# Fitting a nanobody to an aminomethyltransferase family protein

This site asks a binder to handle grease and charge side by side. A strand and a loop rich in leucine and proline offer nonpolar surface, along with backbone groups that need well-placed hydrogen-bond partners. Nearby lie a lysine, an arginine and a helix carrying an aspartate.

The target is an aminomethyltransferase family protein from Pseudomonadota, possibly a single domain of it: MVARSQYRGTIKRRTVLAHTAQAHAGVEVFHSEDPNQPCGMVVNAAAAPEGGVDCLVQLKLGALDTGSVHVGSPHGPTLAFLPLPYPLPAQTP

The starting binder is a nanobody (VHH): DVQLQASGGGSVQAGGSLRLSCVASQNVIYPGLLGWYRQVPGSQRERVALIIHEETEYAGSVEGRFTISRDNAKNSIYLQMNNLKPEDSAVYYCRALYYGPYWGQGTQVTVSS

All structures here are computer models, and all binding effects are predictions drawn from them, not measurements. Residues are numbered sequentially along each chain, not by an antibody scheme. Every mutation is in the binder, and each mutant is compared with the incumbent, the best design so far.

## P31T/L33I

In CDR1, P31 only grazes target L84, while L33 rests against target V16 and F81. The double mutant is predicted to bind better and becomes the incumbent. T31 brushes target P83, and I33 keeps V16 while trading F81 for target L64. Removing proline may free the backbone, or isoleucine may fit this nonpolar patch better, but the two effects cannot be separated.

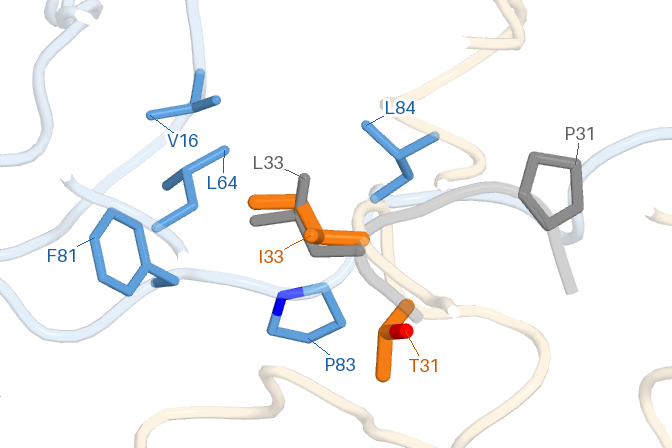
P31T/L33I near target V16, L64, F81, P83 and L84, with old side chains gray, new ones orange and target residues blue. Dashes in these pictures mark polar contacts in a single prediction; the text follows the consensus of the predictions, so the two can differ.

## E57Q

E57 in CDR2 forms salt bridges with target K12 and R14 and leans on target L61. With glutamine here, the design is predicted to bind worse. Q57 retains only the L61 contact, although binder L50 now meets L61 too. Since glutamine is about the size of glutamate, the missing charge is the likely cause.

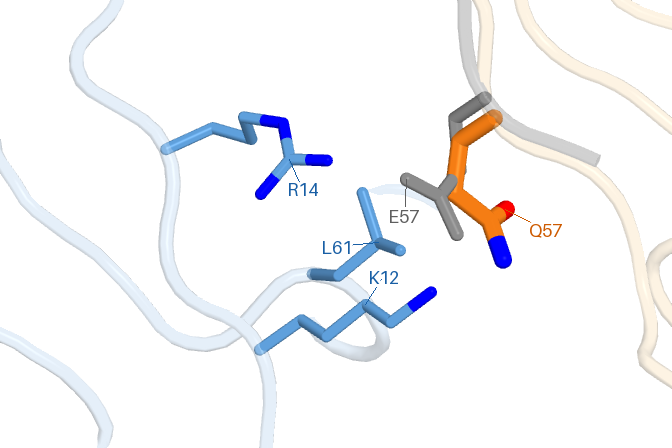
E57Q beside target K12, R14 and L61.

## I33Y

The incumbent's I33 sits against target V16 and L64. The tyrosine mutant is predicted to bind worse. Y33 holds V16 and reaches target F81 but gives up L64. The starting leucine had the same partners, so the trouble may be a bulky, polar-tipped ring where a compact aliphatic side chain fits.

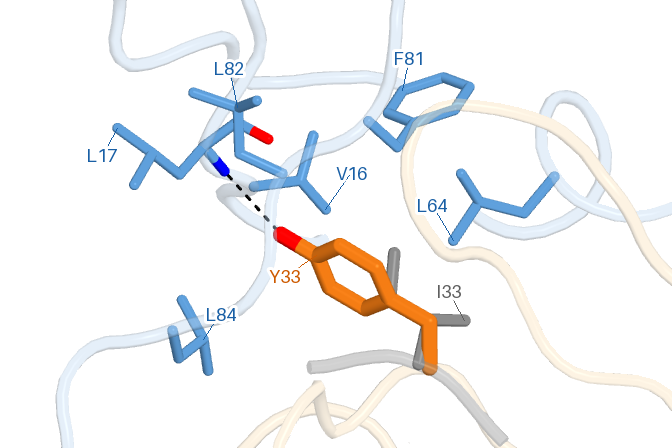
I33Y among target V16, L64 and F81.

## H53Y

H53 in CDR2 touches target V16 and L84. Tyrosine in its place is predicted to bind better and is carried forward. Y53 keeps those contacts, adds target P83 and hydrogen-bonds to the backbone of target L17 and L82, while binder I33 loses target L64. The longer side chain probably covers more nonpolar surface while delivering a hydroxyl to backbone groups that histidine does not engage.

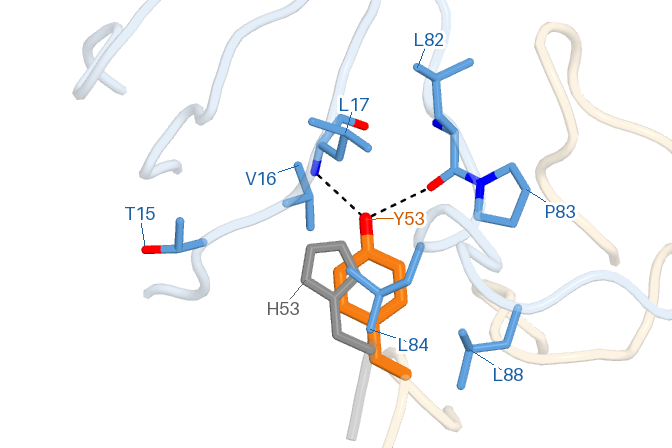
H53Y with target V16, L17, L82, P83 and L84.

## Y30S

Y30 in CDR1 lies against target Y86. The serine mutant is predicted to bind about as well, so the incumbent stays. S30 makes only a glancing contact with target L88. The ring's contact apparently contributes little, even though it looks useful in the model.

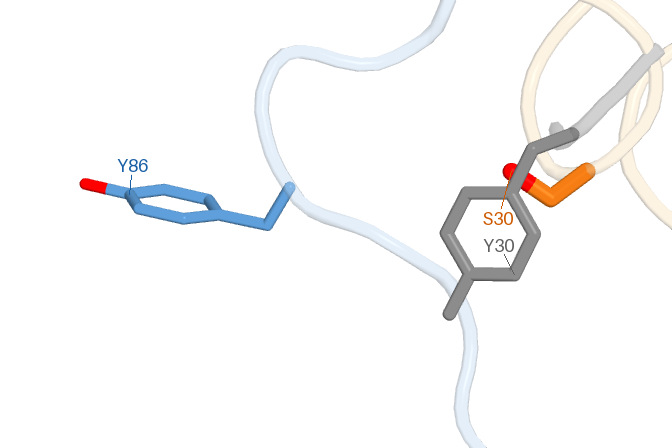
Y30S near target Y86.

## E57R

This mutation reverses the charge of E57, which pairs with target K12 and R14 and touches target L61. Now the design is predicted to bind far worse. R57 still meets L61 but brings a positive charge close to both basic residues. Repulsion on top of lost attraction would explain a heavier penalty than glutamine's.

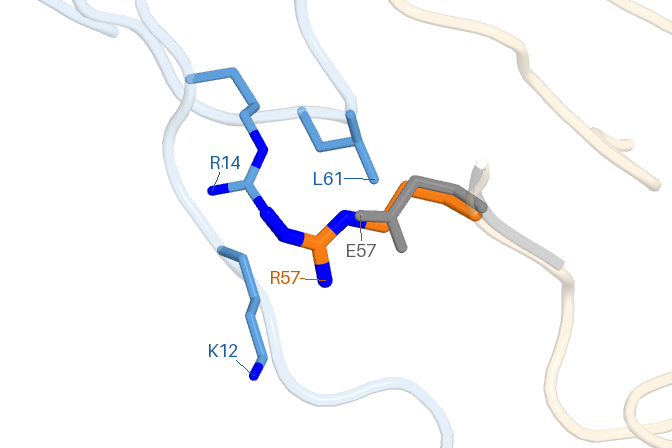
E57R facing target K12, R14 and L61.

## I52E/Y99L

I52 in CDR2 rests on target R14. Y99 in CDR3 contacts target A80 and L82, and its backbone hydrogen-bonds to that of target F81. Changed together, they give a mutant predicted to bind far worse. The model finds no reliable placement for it, so its contacts are unknown. Glutamate beside arginine sounds attractive, but it might bury a charge among nearby nonpolar residues; losing the tyrosine ring could equally be responsible.

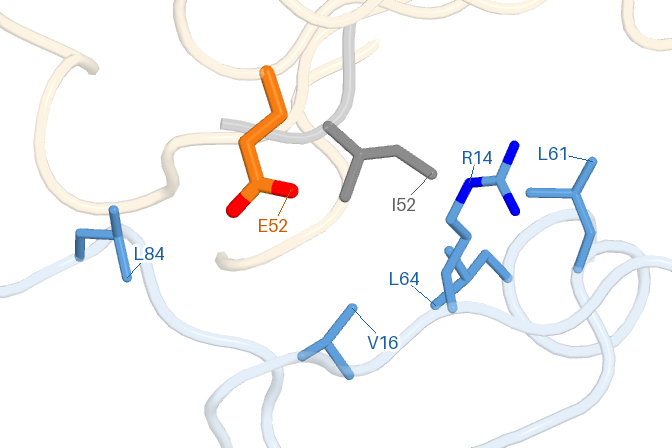
I52E laid onto the earlier design's pose, near target R14, V16, L61 and L64.

## T56I/E57D

T56 in CDR2 has no lasting contact with the target, whereas E57 bridges target K12 and R14 and touches target L61. This pair is predicted to bind better, and both mutations are kept. D57 preserves the glutamate's contacts, and I56 remains off the interface. A shorter acid may pay less to be held still, or isoleucine may favor the local strand conformation. The contacts do not say which matters.

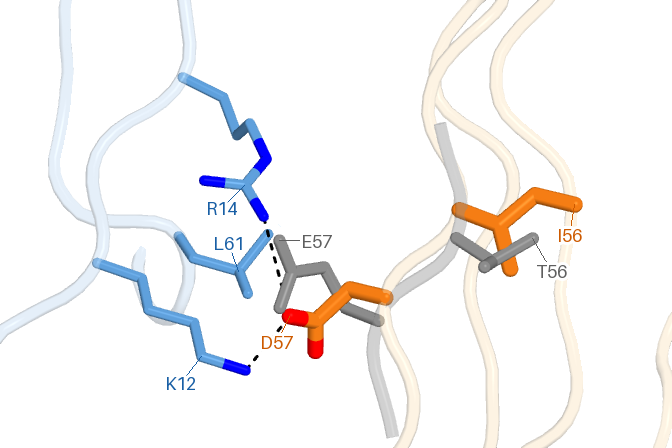
T56I/E57D with target K12, R14 and L61.

## T31M

In the incumbent, T31 lies against target L84 and hydrogen-bonds to its backbone, partly through its own main chain. The methionine mutant is predicted to bind better and takes over. M31 keeps the main-chain bond and L84 contact while extending to target Y86 and P87; binder Y99 also picks up target A80. A long, flexible, nonpolar side chain seems to gain more along this loop than it forfeits with threonine's hydroxyl.

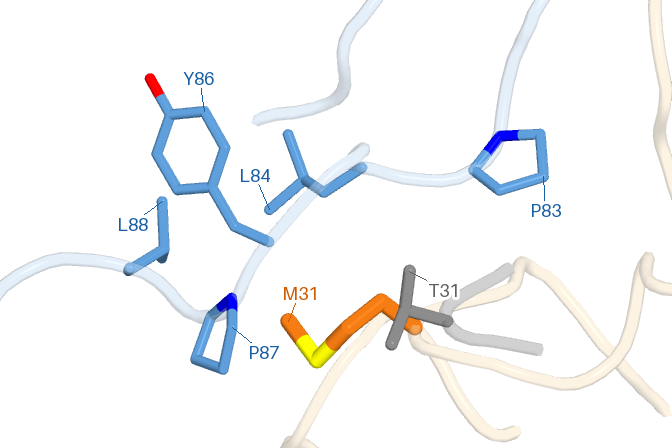
T31M along target L84, Y86 and P87.

## E54G

E54 in CDR2 just skims target P87 and L88. Glycine here is predicted to bind worse. G54 still brushes L88, and binder Y30 gains target P87, but binder M31, I52 and Y99 lose target Y86, L64 and A80, respectively. The effect is probably indirect: glycine may loosen the turn that positions its neighbor Y53.

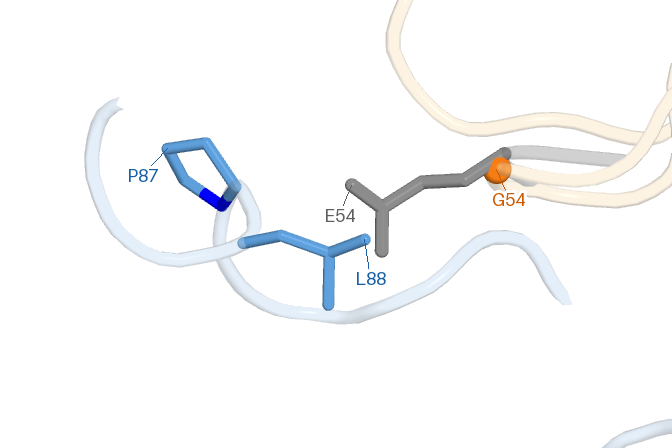
E54G near target P87 and L88.

## P101S

P101 in CDR3 makes no consistent contact with the target. Its serine mutant is predicted to bind worse. S101 also stays clear, yet CDR1 rearranges: M31 loses target L84, including the backbone bond, and Y86, while binder I29 and Y30 settle on target P87 and I29 bonds to the backbone of target L88. Proline may brace CDR3 and the adjoining loop, though no direct contact explains the result.

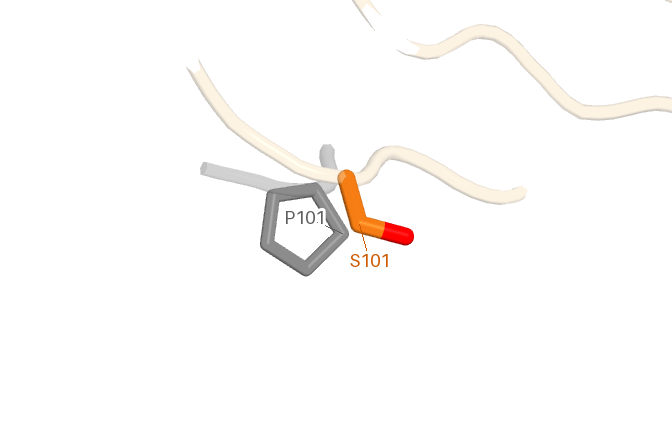
P101S, with no target residue close enough to be drawn.

## Y53A

Y53 contacts target V16, P83 and L84 and hydrogen-bonds to the backbone of target L17 and L82. Cut back to alanine, it leaves a design predicted to bind far worse. A53 has only faint contact with target L84, L88 and Q91, and binder M31 lets go of target L84 and Y86. Losing both ring and hydroxyl probably removes an anchor that also helps seat CDR1.

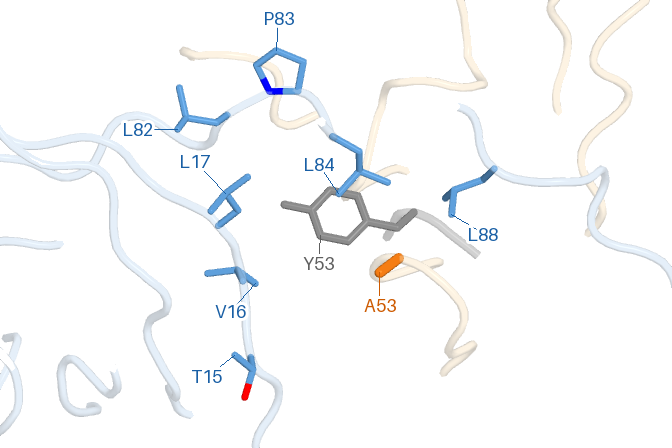
Y53A amid target V16, L17, L82, P83 and L84.

## V28I/Y99H

V28 in CDR1 grazes target P83. Y99 lies against target H19, A80 and L82, with its backbone bonded to target F81. The combination is predicted to bind far worse. I28 has no stable target contact, and H99 keeps the backbone bond but exchanges the tyrosine's other partners for P83. Binder Y30 takes over M31's backbone bond to target L84. Either mutation could drive this rearrangement.

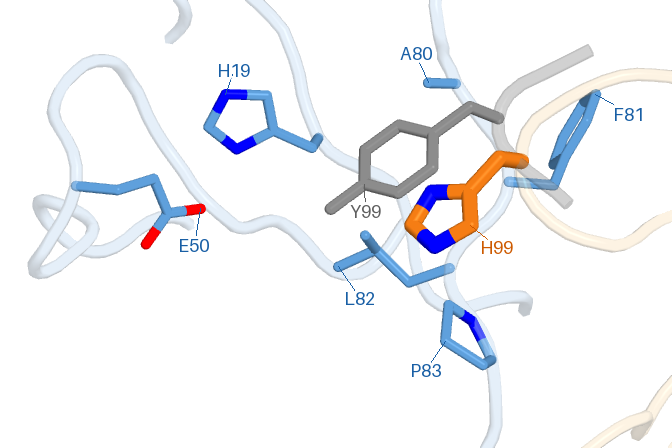
Y99H with target H19, A80, F81, L82 and P83.

## Y30S/Y99H

Here Y30, which by now only skirts target P83 through P87, changes along with Y99, the partner of target H19, A80, F81 and L82. This mutant is predicted to bind worse. S30 brushes P83 and P87, while H99 retains F81 and L82 but misses H19 and A80. Because Y30S alone was neutral in an earlier design, suspicion falls on the smaller, more polar histidine, although Y99H is never tested alone.

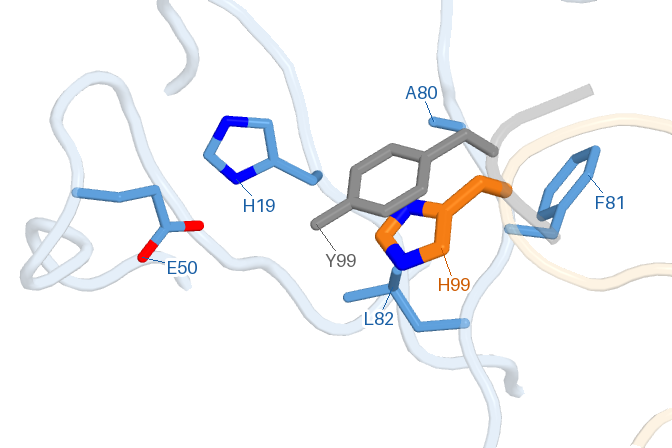
Y99H beside target H19, A80, F81 and L82.

## R95L

R95 at the base of CDR3 lies against target D65 and hydrogen-bonds to the backbone of target L64 and D65. With leucine, the nanobody is predicted to bind far worse. L95 scarcely reaches L64, the pose moves, and binder M31 loses target L84 and Y86. Arginine likely fixes the binder's orientation by donating hydrogen bonds to the end of the helix, which leucine's side chain cannot do.

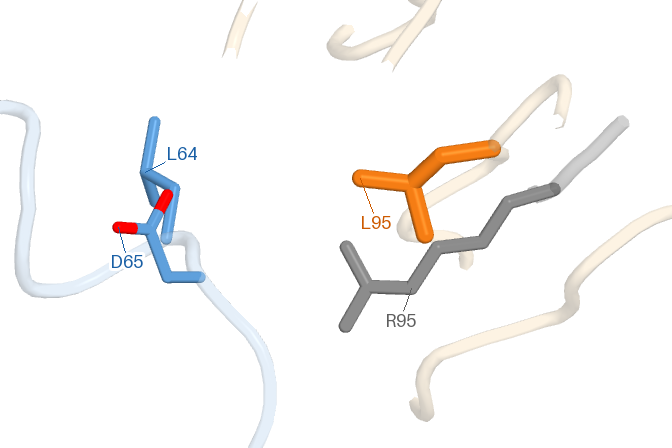
R95L near target L64 and D65.

## Y53F

This mutation removes only the hydroxyl of Y53, which bonds to the backbone of target L17 and L82 while the ring meets target V16, P83 and L84. The mutant is predicted to bind far worse. F53 touches V16, L17 and L84 but makes no hydrogen bonds, and binder M31 again loses target L84 and Y86. New contacts from binder R70 to target L88 and P89 do not compensate. The hydroxyl therefore appears central to what tyrosine contributes.

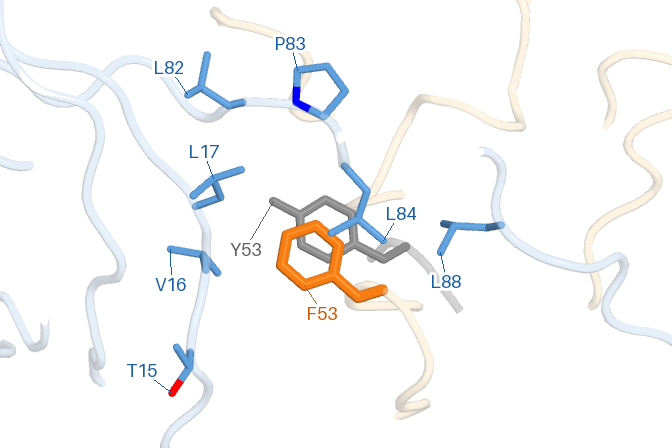
Y53F among target V16, L17, L82, P83 and L84.

## What this target wants

The best design is the incumbent established by T31M, carrying P31M/L33I/H53Y/T56I/E57D relative to the start: DVQLQASGGGSVQAGGSLRLSCVASQNVIYMGILGWYRQVPGSQRERVALIIYEEIDYAGSVEGRFTISRDNAKNSIYLQMNNLKPEDSAVYYCRALYYGPYWGQGTQVTVSS

It is predicted to bind far better than the starting nanobody, and its interface is modelled with confidence.

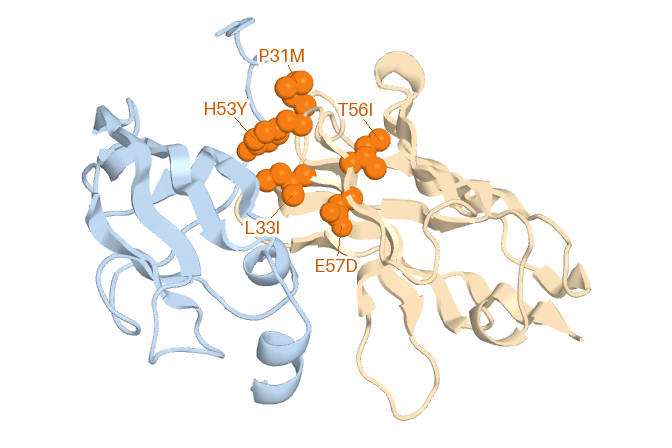
The whole final complex, with the target pale blue, the binder pale orange and side chains that differ from the start as orange spheres.

The predictions favor polar anchors set within nonpolar packing. Binder position 53 calls for tyrosine, whose hydroxyl reaches the backbone of target L17 and L82. Position 95 favors arginine against target L64 and D65, and position 57 an acid facing target K12 and R14. Binder Y37 and R47 also engage target D65, and E55 pairs with target R14, but these are untested.

Around those anchors, the models prefer methionine at binder position 31 along target L84, Y86 and P87, and a compact aliphatic residue at 33 against target V16. Tyrosine is the safest choice at 99, although every replacement comes with a second mutation. Position 30 looks tolerant.

The predictions argue against a neutral amide or positive charge at 57, tyrosine at 33, I52E combined with Y99L, and any removal of the hydrogen-bonding groups at 53 or 95. They also favor keeping binder E54 and P101, which have little or no contact with the target but may hold the binding loops in shape.